The target is the bacterial tRNA threonylcarbamoyladenosine biosynthesis protein TsaE.

Target sequence: MSTEQTLVIKSTSLDNTLEIANNLAKNLKGGEVIELVSDLGGGKTSFVKGLANGIGVKEKVHSPSFTISGEHQGDTLKIYHFDFYRLKELGIMAQELEEILEDKSSVVVIEWADIVEDILPADTLIIHIKVTSENRRNLEIHYNDKNKYLIPRQYLTS

Starting minibinder sequence: NPPRYTYVFTLSEGEDEDDVIEEFREDIEELEEELGPDAKVTDEQFEKLADAIRKAKENPGEVQEQSVTIKADGRDVVITIIVEVQ

This is the structural model for those sequences.
């Protein structure tokens, strides 16, 4: 695949993970889908907090694990945050998710996306958060030509 | 264009160079495992990539970049490291 790229950003702390996500959020236009992949406690909440901060969300961000979904309204964009950890199938939420995926004023962030992989857009940005030591993470970002604009320029060179 | 794997390190002046190089070696070993049994970064190629870490420690504030190309499953794969000490 000539267009597939993998970027590994070394994060030194949960605050650094938040900062990296904040910088990425500055490039959001609406209509994006971001898949977060990690073990429990890997830093996904810090990443979502960074995204929310970057679009101007003022309210405190919490994990949606028990409520399955959350909404965070920023200045001009809204984040829909799904955590499918507790689901084996989408069930009655499938139509709602498909409608949200078509909303160009929103950004969709999905944790534990196995059950919905077949309906995610091809330009979904996939981010693995890998624990490398007690305080360090690798943010492994898989991107293509359609979503490369999301990568902060400081992590790209010619 | 060949697949590209880019590793970005933003370091402090207090980070130990040898620890960073060891961490990067582990990253490369993981990549080799992912790419398959024929994918090998030679010692010479690794040292070229690791030299970016050494040069960044010697020149704080300057971005250092190195790349190598390896074969994996008969195809070229580009590995790039980008390092800056702040």

All structures and binding effects described here were predicted by computation, and none was measured.

## Design 1

The binder mutations Tyr7Phe/Glu34Asp lowered predicted affinity. In the starting design, Tyr7 on the first strand rested against target Val8, while Glu34 on the first helix lay near the similarly charged target Glu140. The mutant could not be placed reliably, so the effects of losing a hydroxyl and shortening an acid remained unresolved. The starting design stayed as the parent sequence.

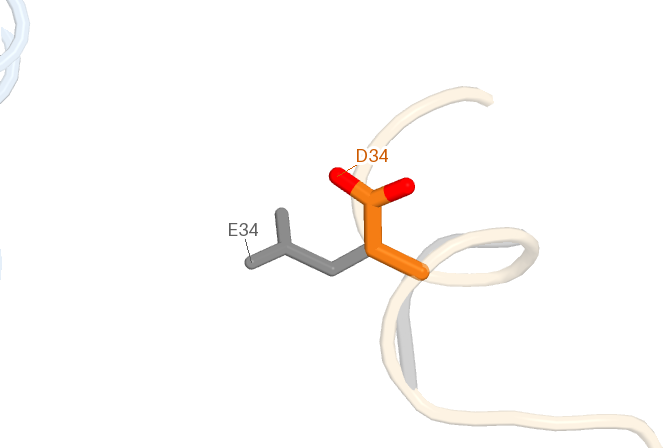
Glu34Asp is overlaid on the parent's pose, with the old side chain gray and the new one orange; target residues, blue in close-ups, are too distant to appear. Throughout, dashed lines are the polar contacts of just the one model drawn; the description keeps to bonds found in a majority of the models.

## Design 2

Val8Ala was predicted to diminish binding and was dropped. Binder Val8 had formed backbone hydrogen bonds with target Val8 and Lys10, and its side chain met target Leu7 and Tyr155. No dependable complex emerged with alanine, which may have supplied too little hydrophobic surface and is less inclined to form a strand.

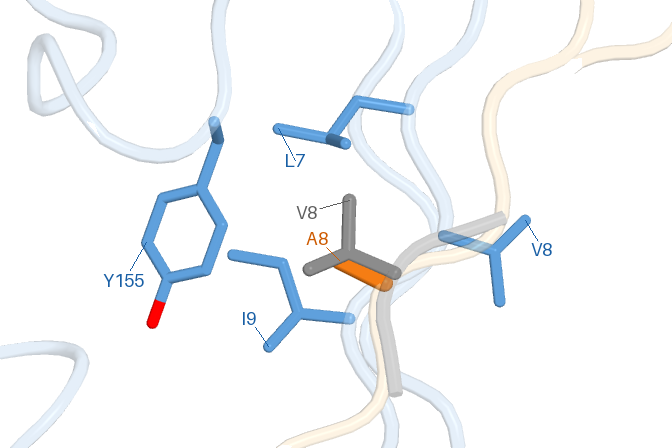
Val8Ala is shown with target Leu7, Val8, Ile9 and Tyr155.

## Design 3

With Tyr7Met/Phe9Ser, the modelled interaction got weaker, and the parent sequence was kept. The two binder rings had lain against target Val8 and Lys10, respectively. Replacing them with a flexible chain and a small polar group plausibly cost packing, although the mutant's position was uncertain.

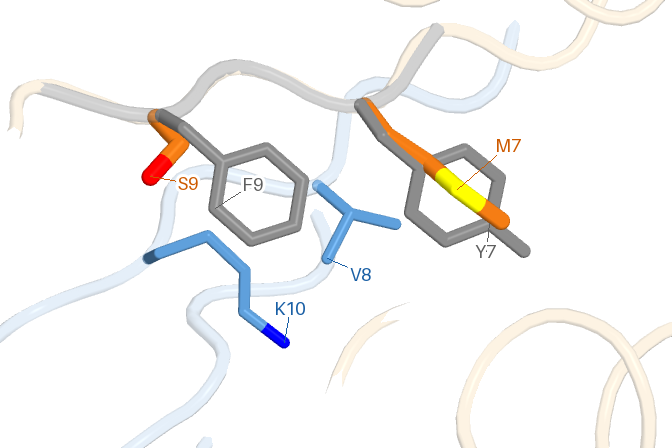
Tyr7Met/Phe9Ser is overlaid on the parent's pose beside target Val8 and Lys10.

## Design 4

Arg4Asn increased predicted affinity greatly and was carried forward. In the loop before the binder's first strand, arginine had leaned against target Gln5 and made a backbone hydrogen bond with target Thr6. Asparagine kept the bond and lost the Gln5 contact. These contacts do not explain the gain, though a short, neutral side chain may sit more easily where the strands begin to pair.

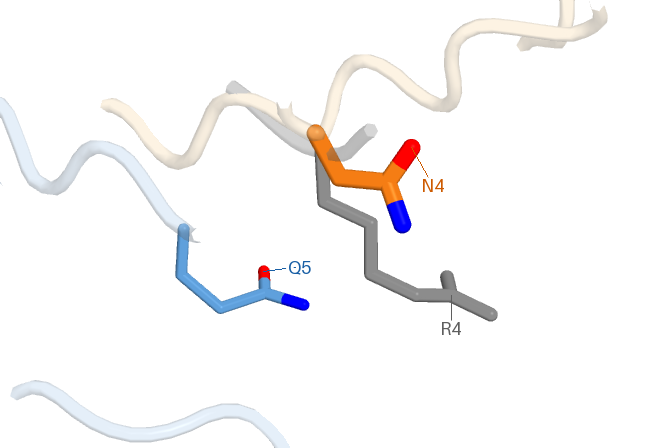
Arg4Asn is shown beside target Gln5.

## Design 5

Glu30Asp left predicted affinity about the same and was not adopted. On the binder's first helix, Glu30 had formed a salt bridge with target Lys130 while lying close to target Glu140. The shorter aspartate made no lasting contact, so lost attraction and relieved repulsion may have cancelled.

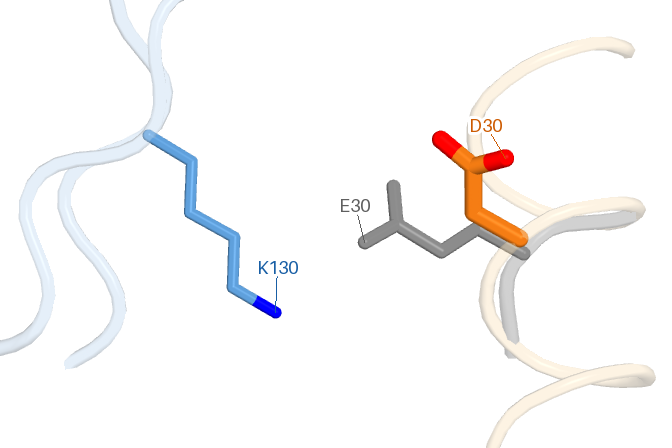
Glu30Asp appears with target Lys130.

## Design 6

Tyr7Met alone was strongly disfavored by the calculation and was discarded. Binder Tyr7 had covered target Val8, whereas the methionine design had no clear binding arrangement. A flat, rigid ring probably fits against this valine better than a flexible chain does.

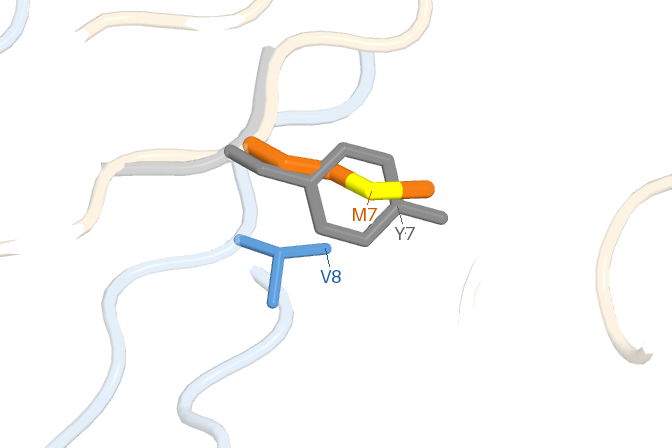
Tyr7Met is shown next to target Val8.

## Design 7

After Glu23Lys, predicted affinity was much lower, and the parent sequence stood. Glu23, on the binder's first helix, had rested against target Lys10 and formed salt bridges with it and target Arg136. The mutant's placement was unreliable, but repulsion between the new lysine and these basic residues is a likely cause.

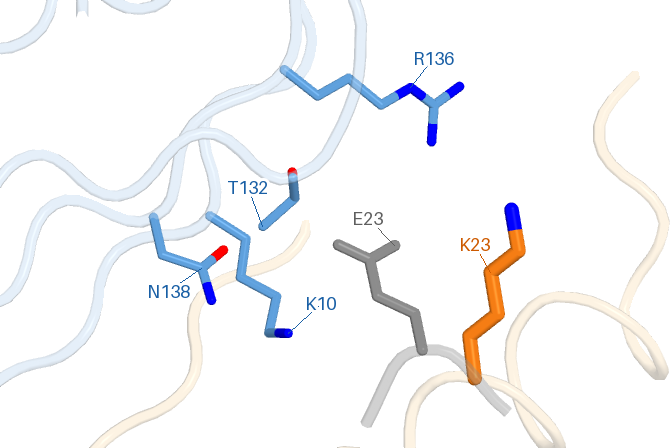
Glu23Lys is shown among target Lys10, Thr132, Arg136 and Asn138.

## Design 8

Pro3Glu made little difference to the modelled interaction and was not retained. Near the binder's N-terminus, proline had contacted target Glu4 and Gln5, while glutamate only grazed Glu4. The packing of this loop residue therefore seemed to contribute little.

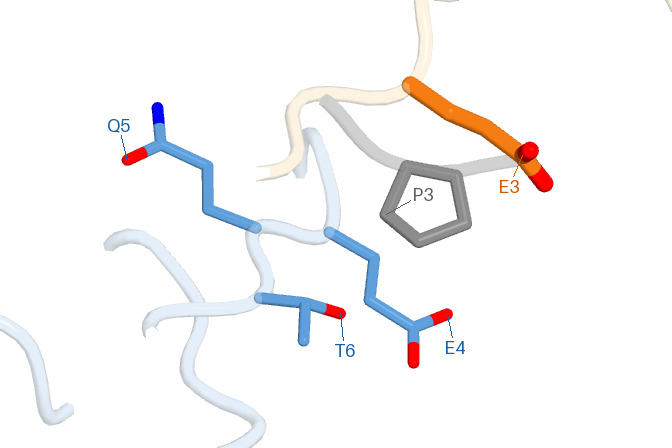
Pro3Glu appears with target Glu4, Gln5 and Thr6.

## Design 9

Glu23Asn/Glu84Val was predicted to boost binding, and both mutations joined Arg4Asn in the parent sequence. Binder position 23 exchanged its salt bridges to target Lys10 and Arg136 for a hydrogen bond to Lys10. Position 84, on the third strand, had no persistent target contact before or after, while binder Glu65 gained a contact with target Thr157. A neutral polar residue apparently sufficed at position 23, but the gain could not be assigned to either mutation.

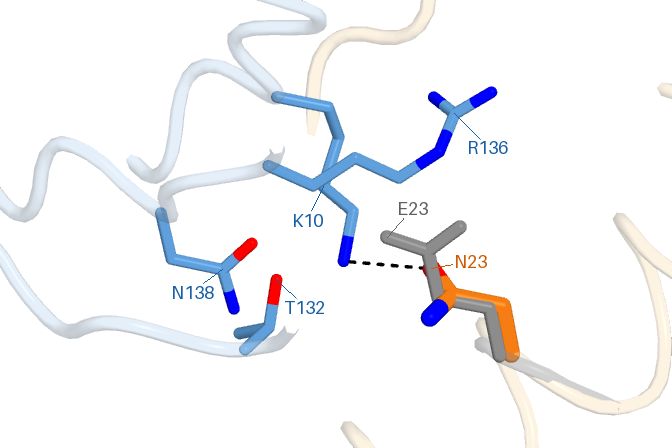
Glu23Asn is shown among target Lys10, Thr132, Arg136 and Asn138.

## Design 10

Tyr5Leu/Val8Ala decreased predicted affinity and was set aside. Binder Leu5 touched target Thr6 as tyrosine had. Binder Ala8 preserved the backbone hydrogen bonds and the contact with target Tyr155, and also met target Ile9. Elsewhere, binder Glu65 lost a hydrogen bond to target Ser158. The result agreed with the cost of Val8Ala in design 2, though leucine may have contributed.

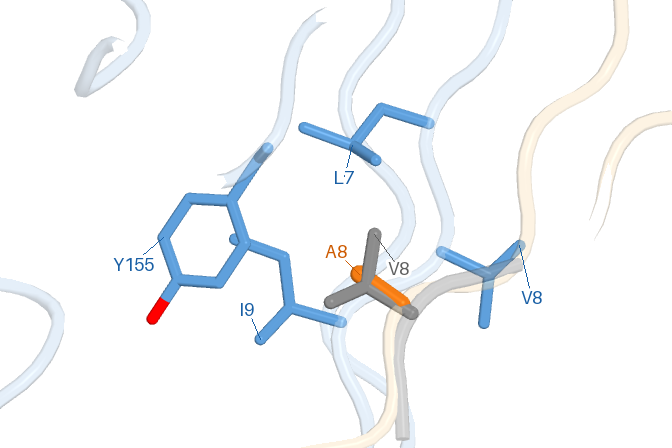
Val8Ala appears beside target Leu7, Val8, Ile9 and Tyr155.

## Design 11

Asp27Gln/Glu65Leu made the modelled interaction far weaker, and neither mutation was kept. Asp27, on the binder's first helix, had made a salt bridge with target Lys10 and a hydrogen bond with target Asn138. Glu65, on its second strand, had touched target Thr157 and hydrogen-bonded to target Ser158. Losing either carboxylate could have mattered, and the mutant gave no trustworthy structure to distinguish them.

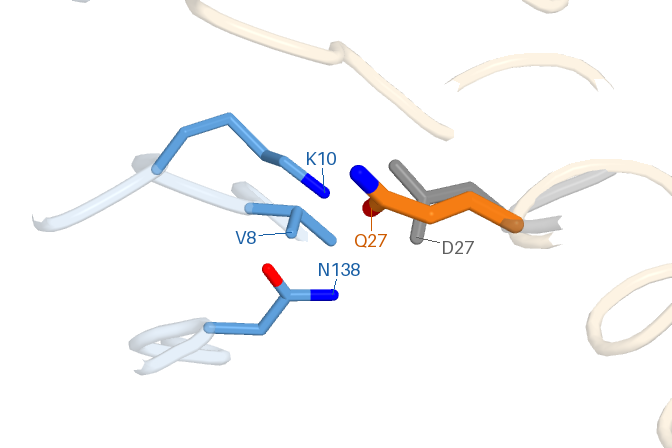
Asp27Gln is overlaid on the parent's pose near target Val8, Lys10 and Asn138.

## Design 12

With Asn4Arg/Lys57Tyr, predicted affinity was lower, so the parent sequence remained. Binder Arg4 kept the backbone pairing with target Thr6 and added a backbone hydrogen bond to target Gln5, while binder Glu65 lost its bond to target Ser158. Position 57, on the binder's second helix, made no stable target contact with either side chain. Given design 4, the restored arginine was the likelier cause.

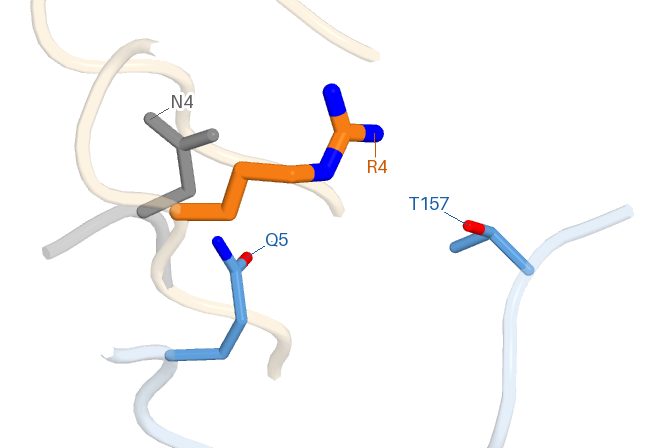
Asn4Arg is shown with target Gln5 and Thr157.

## Design 13

The double reversion Asn4Arg/Asn23Glu was disfavored by the calculation and was not adopted. Binder Arg4 retained the backbone bond to target Thr6 and reached target Thr157. Binder Glu23 recovered its salt bridges with target Lys10 and Arg136. Added contacts thus did not ensure stronger predicted binding, perhaps because charged groups pay a price for leaving water, although arginine alone could account for the decline.

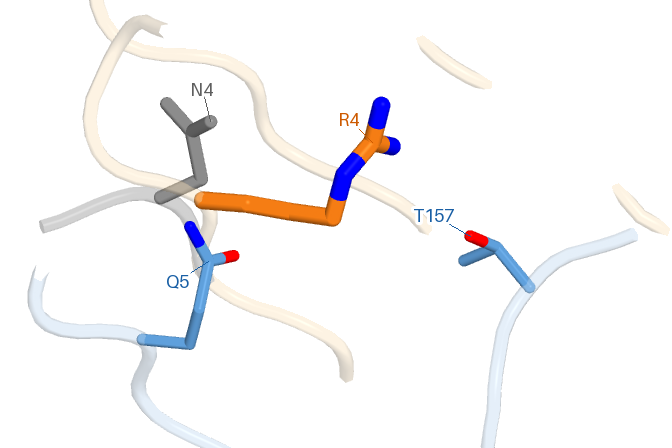
Asn4Arg appears beside target Gln5 and Thr157.

## Design 14

Glu13Pro left predicted affinity essentially unchanged and was not carried forward. Neither residue engaged the target consistently from this binder loop, which presumably explains why both the lost charge and the stiffer backbone were tolerated.

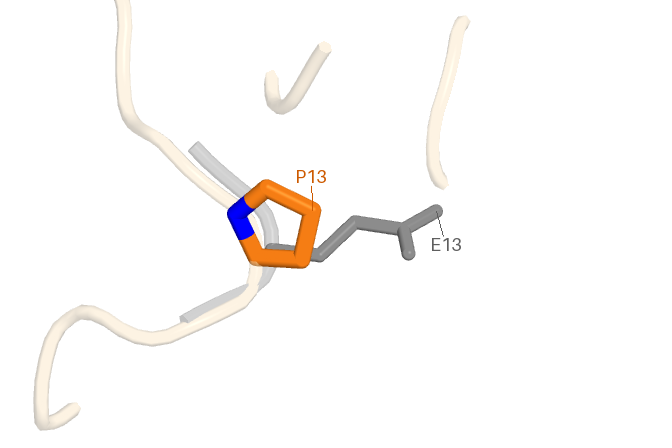
Glu13Pro is shown with no target residue near enough to draw.

## Design 15

Val8Ile/Phe9Leu was predicted to diminish binding sharply and was rejected. Binder Val8 had paired with the target backbone and contacted target Tyr155, while binder Phe9 lay along target Lys10. The mutant could not be docked convincingly. Both replacements were hydrophobic, which suggested that shape mattered, whether through isoleucine's extra bulk or the missing aromatic ring.

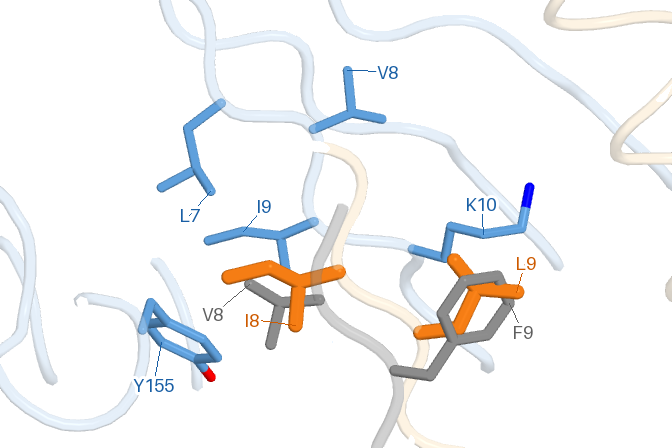
Val8Ile/Phe9Leu is shown with target Leu7, Val8, Ile9, Lys10 and Tyr155.

## Design 16

With Tyr5Thr/Asp16Ser, the modelled interaction got stronger, and both mutations entered the parent sequence. Binder Thr5 maintained tyrosine's contact with target Thr6, and loop position 16 had no regular target contact in either form. The contacts leave the gain unexplained. Threonine's preference for strands or the removal of a charge from an acidic binder loop might have helped, but neither mutation was tested alone.

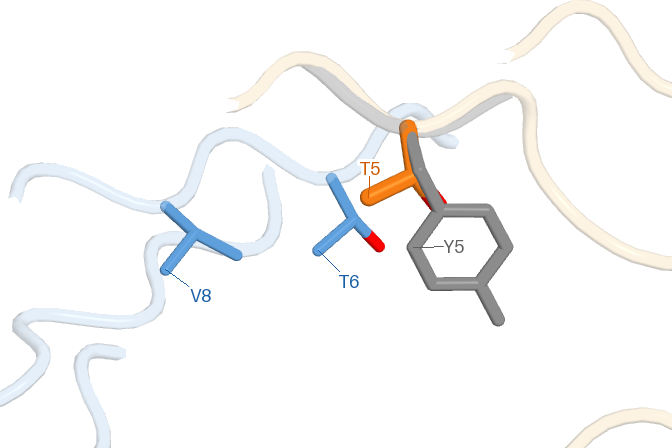
Tyr5Thr appears with target Thr6 and Val8.

## Design 17

Asp27Asn/Glu65Ser caused a large decrease in predicted affinity and was dropped. Binder Asp27 had linked target Lys10 and Asn138, and binder Glu65 had rested on target Thr157. As in design 11, removing both acids left the complex poorly defined, with either loss a possible cause.

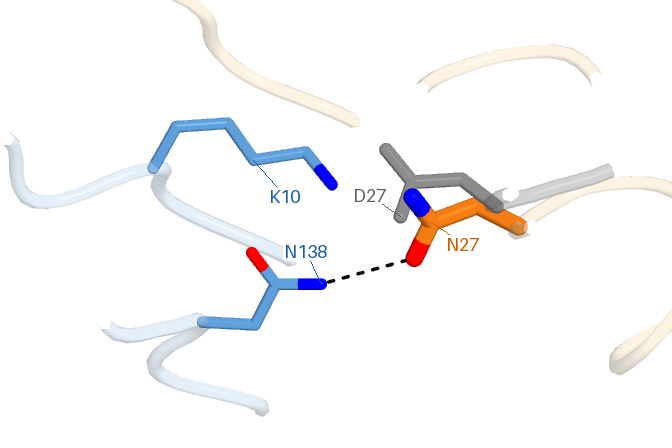
Asp27Asn is shown beside target Lys10 and Asn138.

## Design 18

For Asp27Asn alone, predicted affinity was also far lower, and the parent sequence was retained. No reliable bound structure was obtained, even with binder Glu65 intact. Asparagine is close to aspartate in size and could still hydrogen-bond to target Asn138, but it cannot form the salt bridge with target Lys10. The negative charge was therefore probably the essential feature.

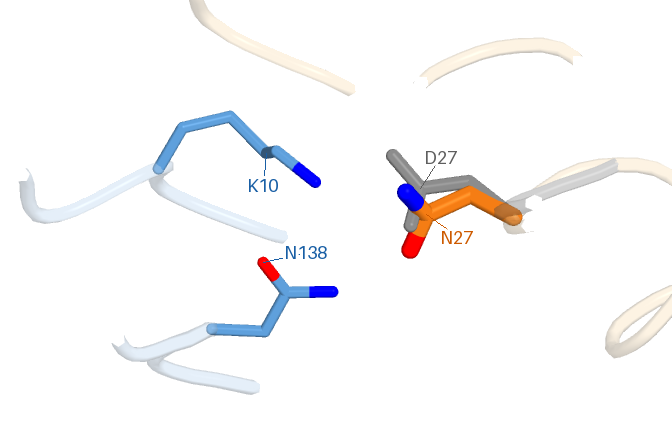
Asp27Asn is overlaid on the parent's pose with target Lys10 and Asn138.

## The final design and the target's preferences

Design 16 was the best overall. It carried Arg4Asn/Tyr5Thr/Asp16Ser/Glu23Asn/Glu84Val, had a confidently modelled interface, and showed much higher predicted affinity than the starting design.

Final sequence: NPPNTTYVFTLSEGESEDDVIENFREDIEELEEELGPDAKVTDEQFEKLADAIRKAKENPGEVQEQSVTIKADGRDVVITIIVVVQ

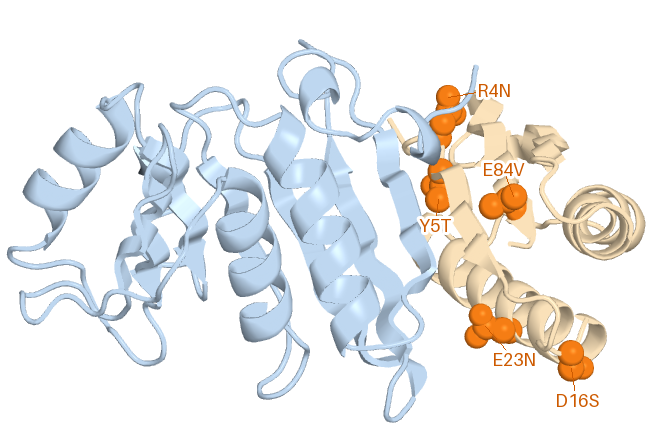
The final complex is shown with the target pale blue, the binder pale orange and the side chains that differ from the start as orange spheres.

The predictions favored a binder that paired its backbone at positions 4, 6 and 8 with target Thr6, Val8 and Lys10. Along this binder segment, they preferred asparagine to arginine at 4, tyrosine to methionine at 7, and valine to alanine at 8, beside target Tyr155. Threonine at 5 and phenylalanine at 9 belonged to the favored pattern, although these positions were changed only in combination with others.

On the binder's first helix, the predictions favored a negatively charged aspartate at 27, facing target Lys10 and Asn138. Position 23 accepted glutamate or asparagine as a partner for that lysine, with asparagine in the best design. Binder positions 3, 13 and 30 tolerated the substitutions tried.

The changes to avoid, according to the predictions, were placing a positive charge at binder position 4 or 23, neutralizing Asp27, and reshaping the side chains from Tyr7 to Phe9, where even the conservative pair Val8Ile/Phe9Leu was strongly disfavored.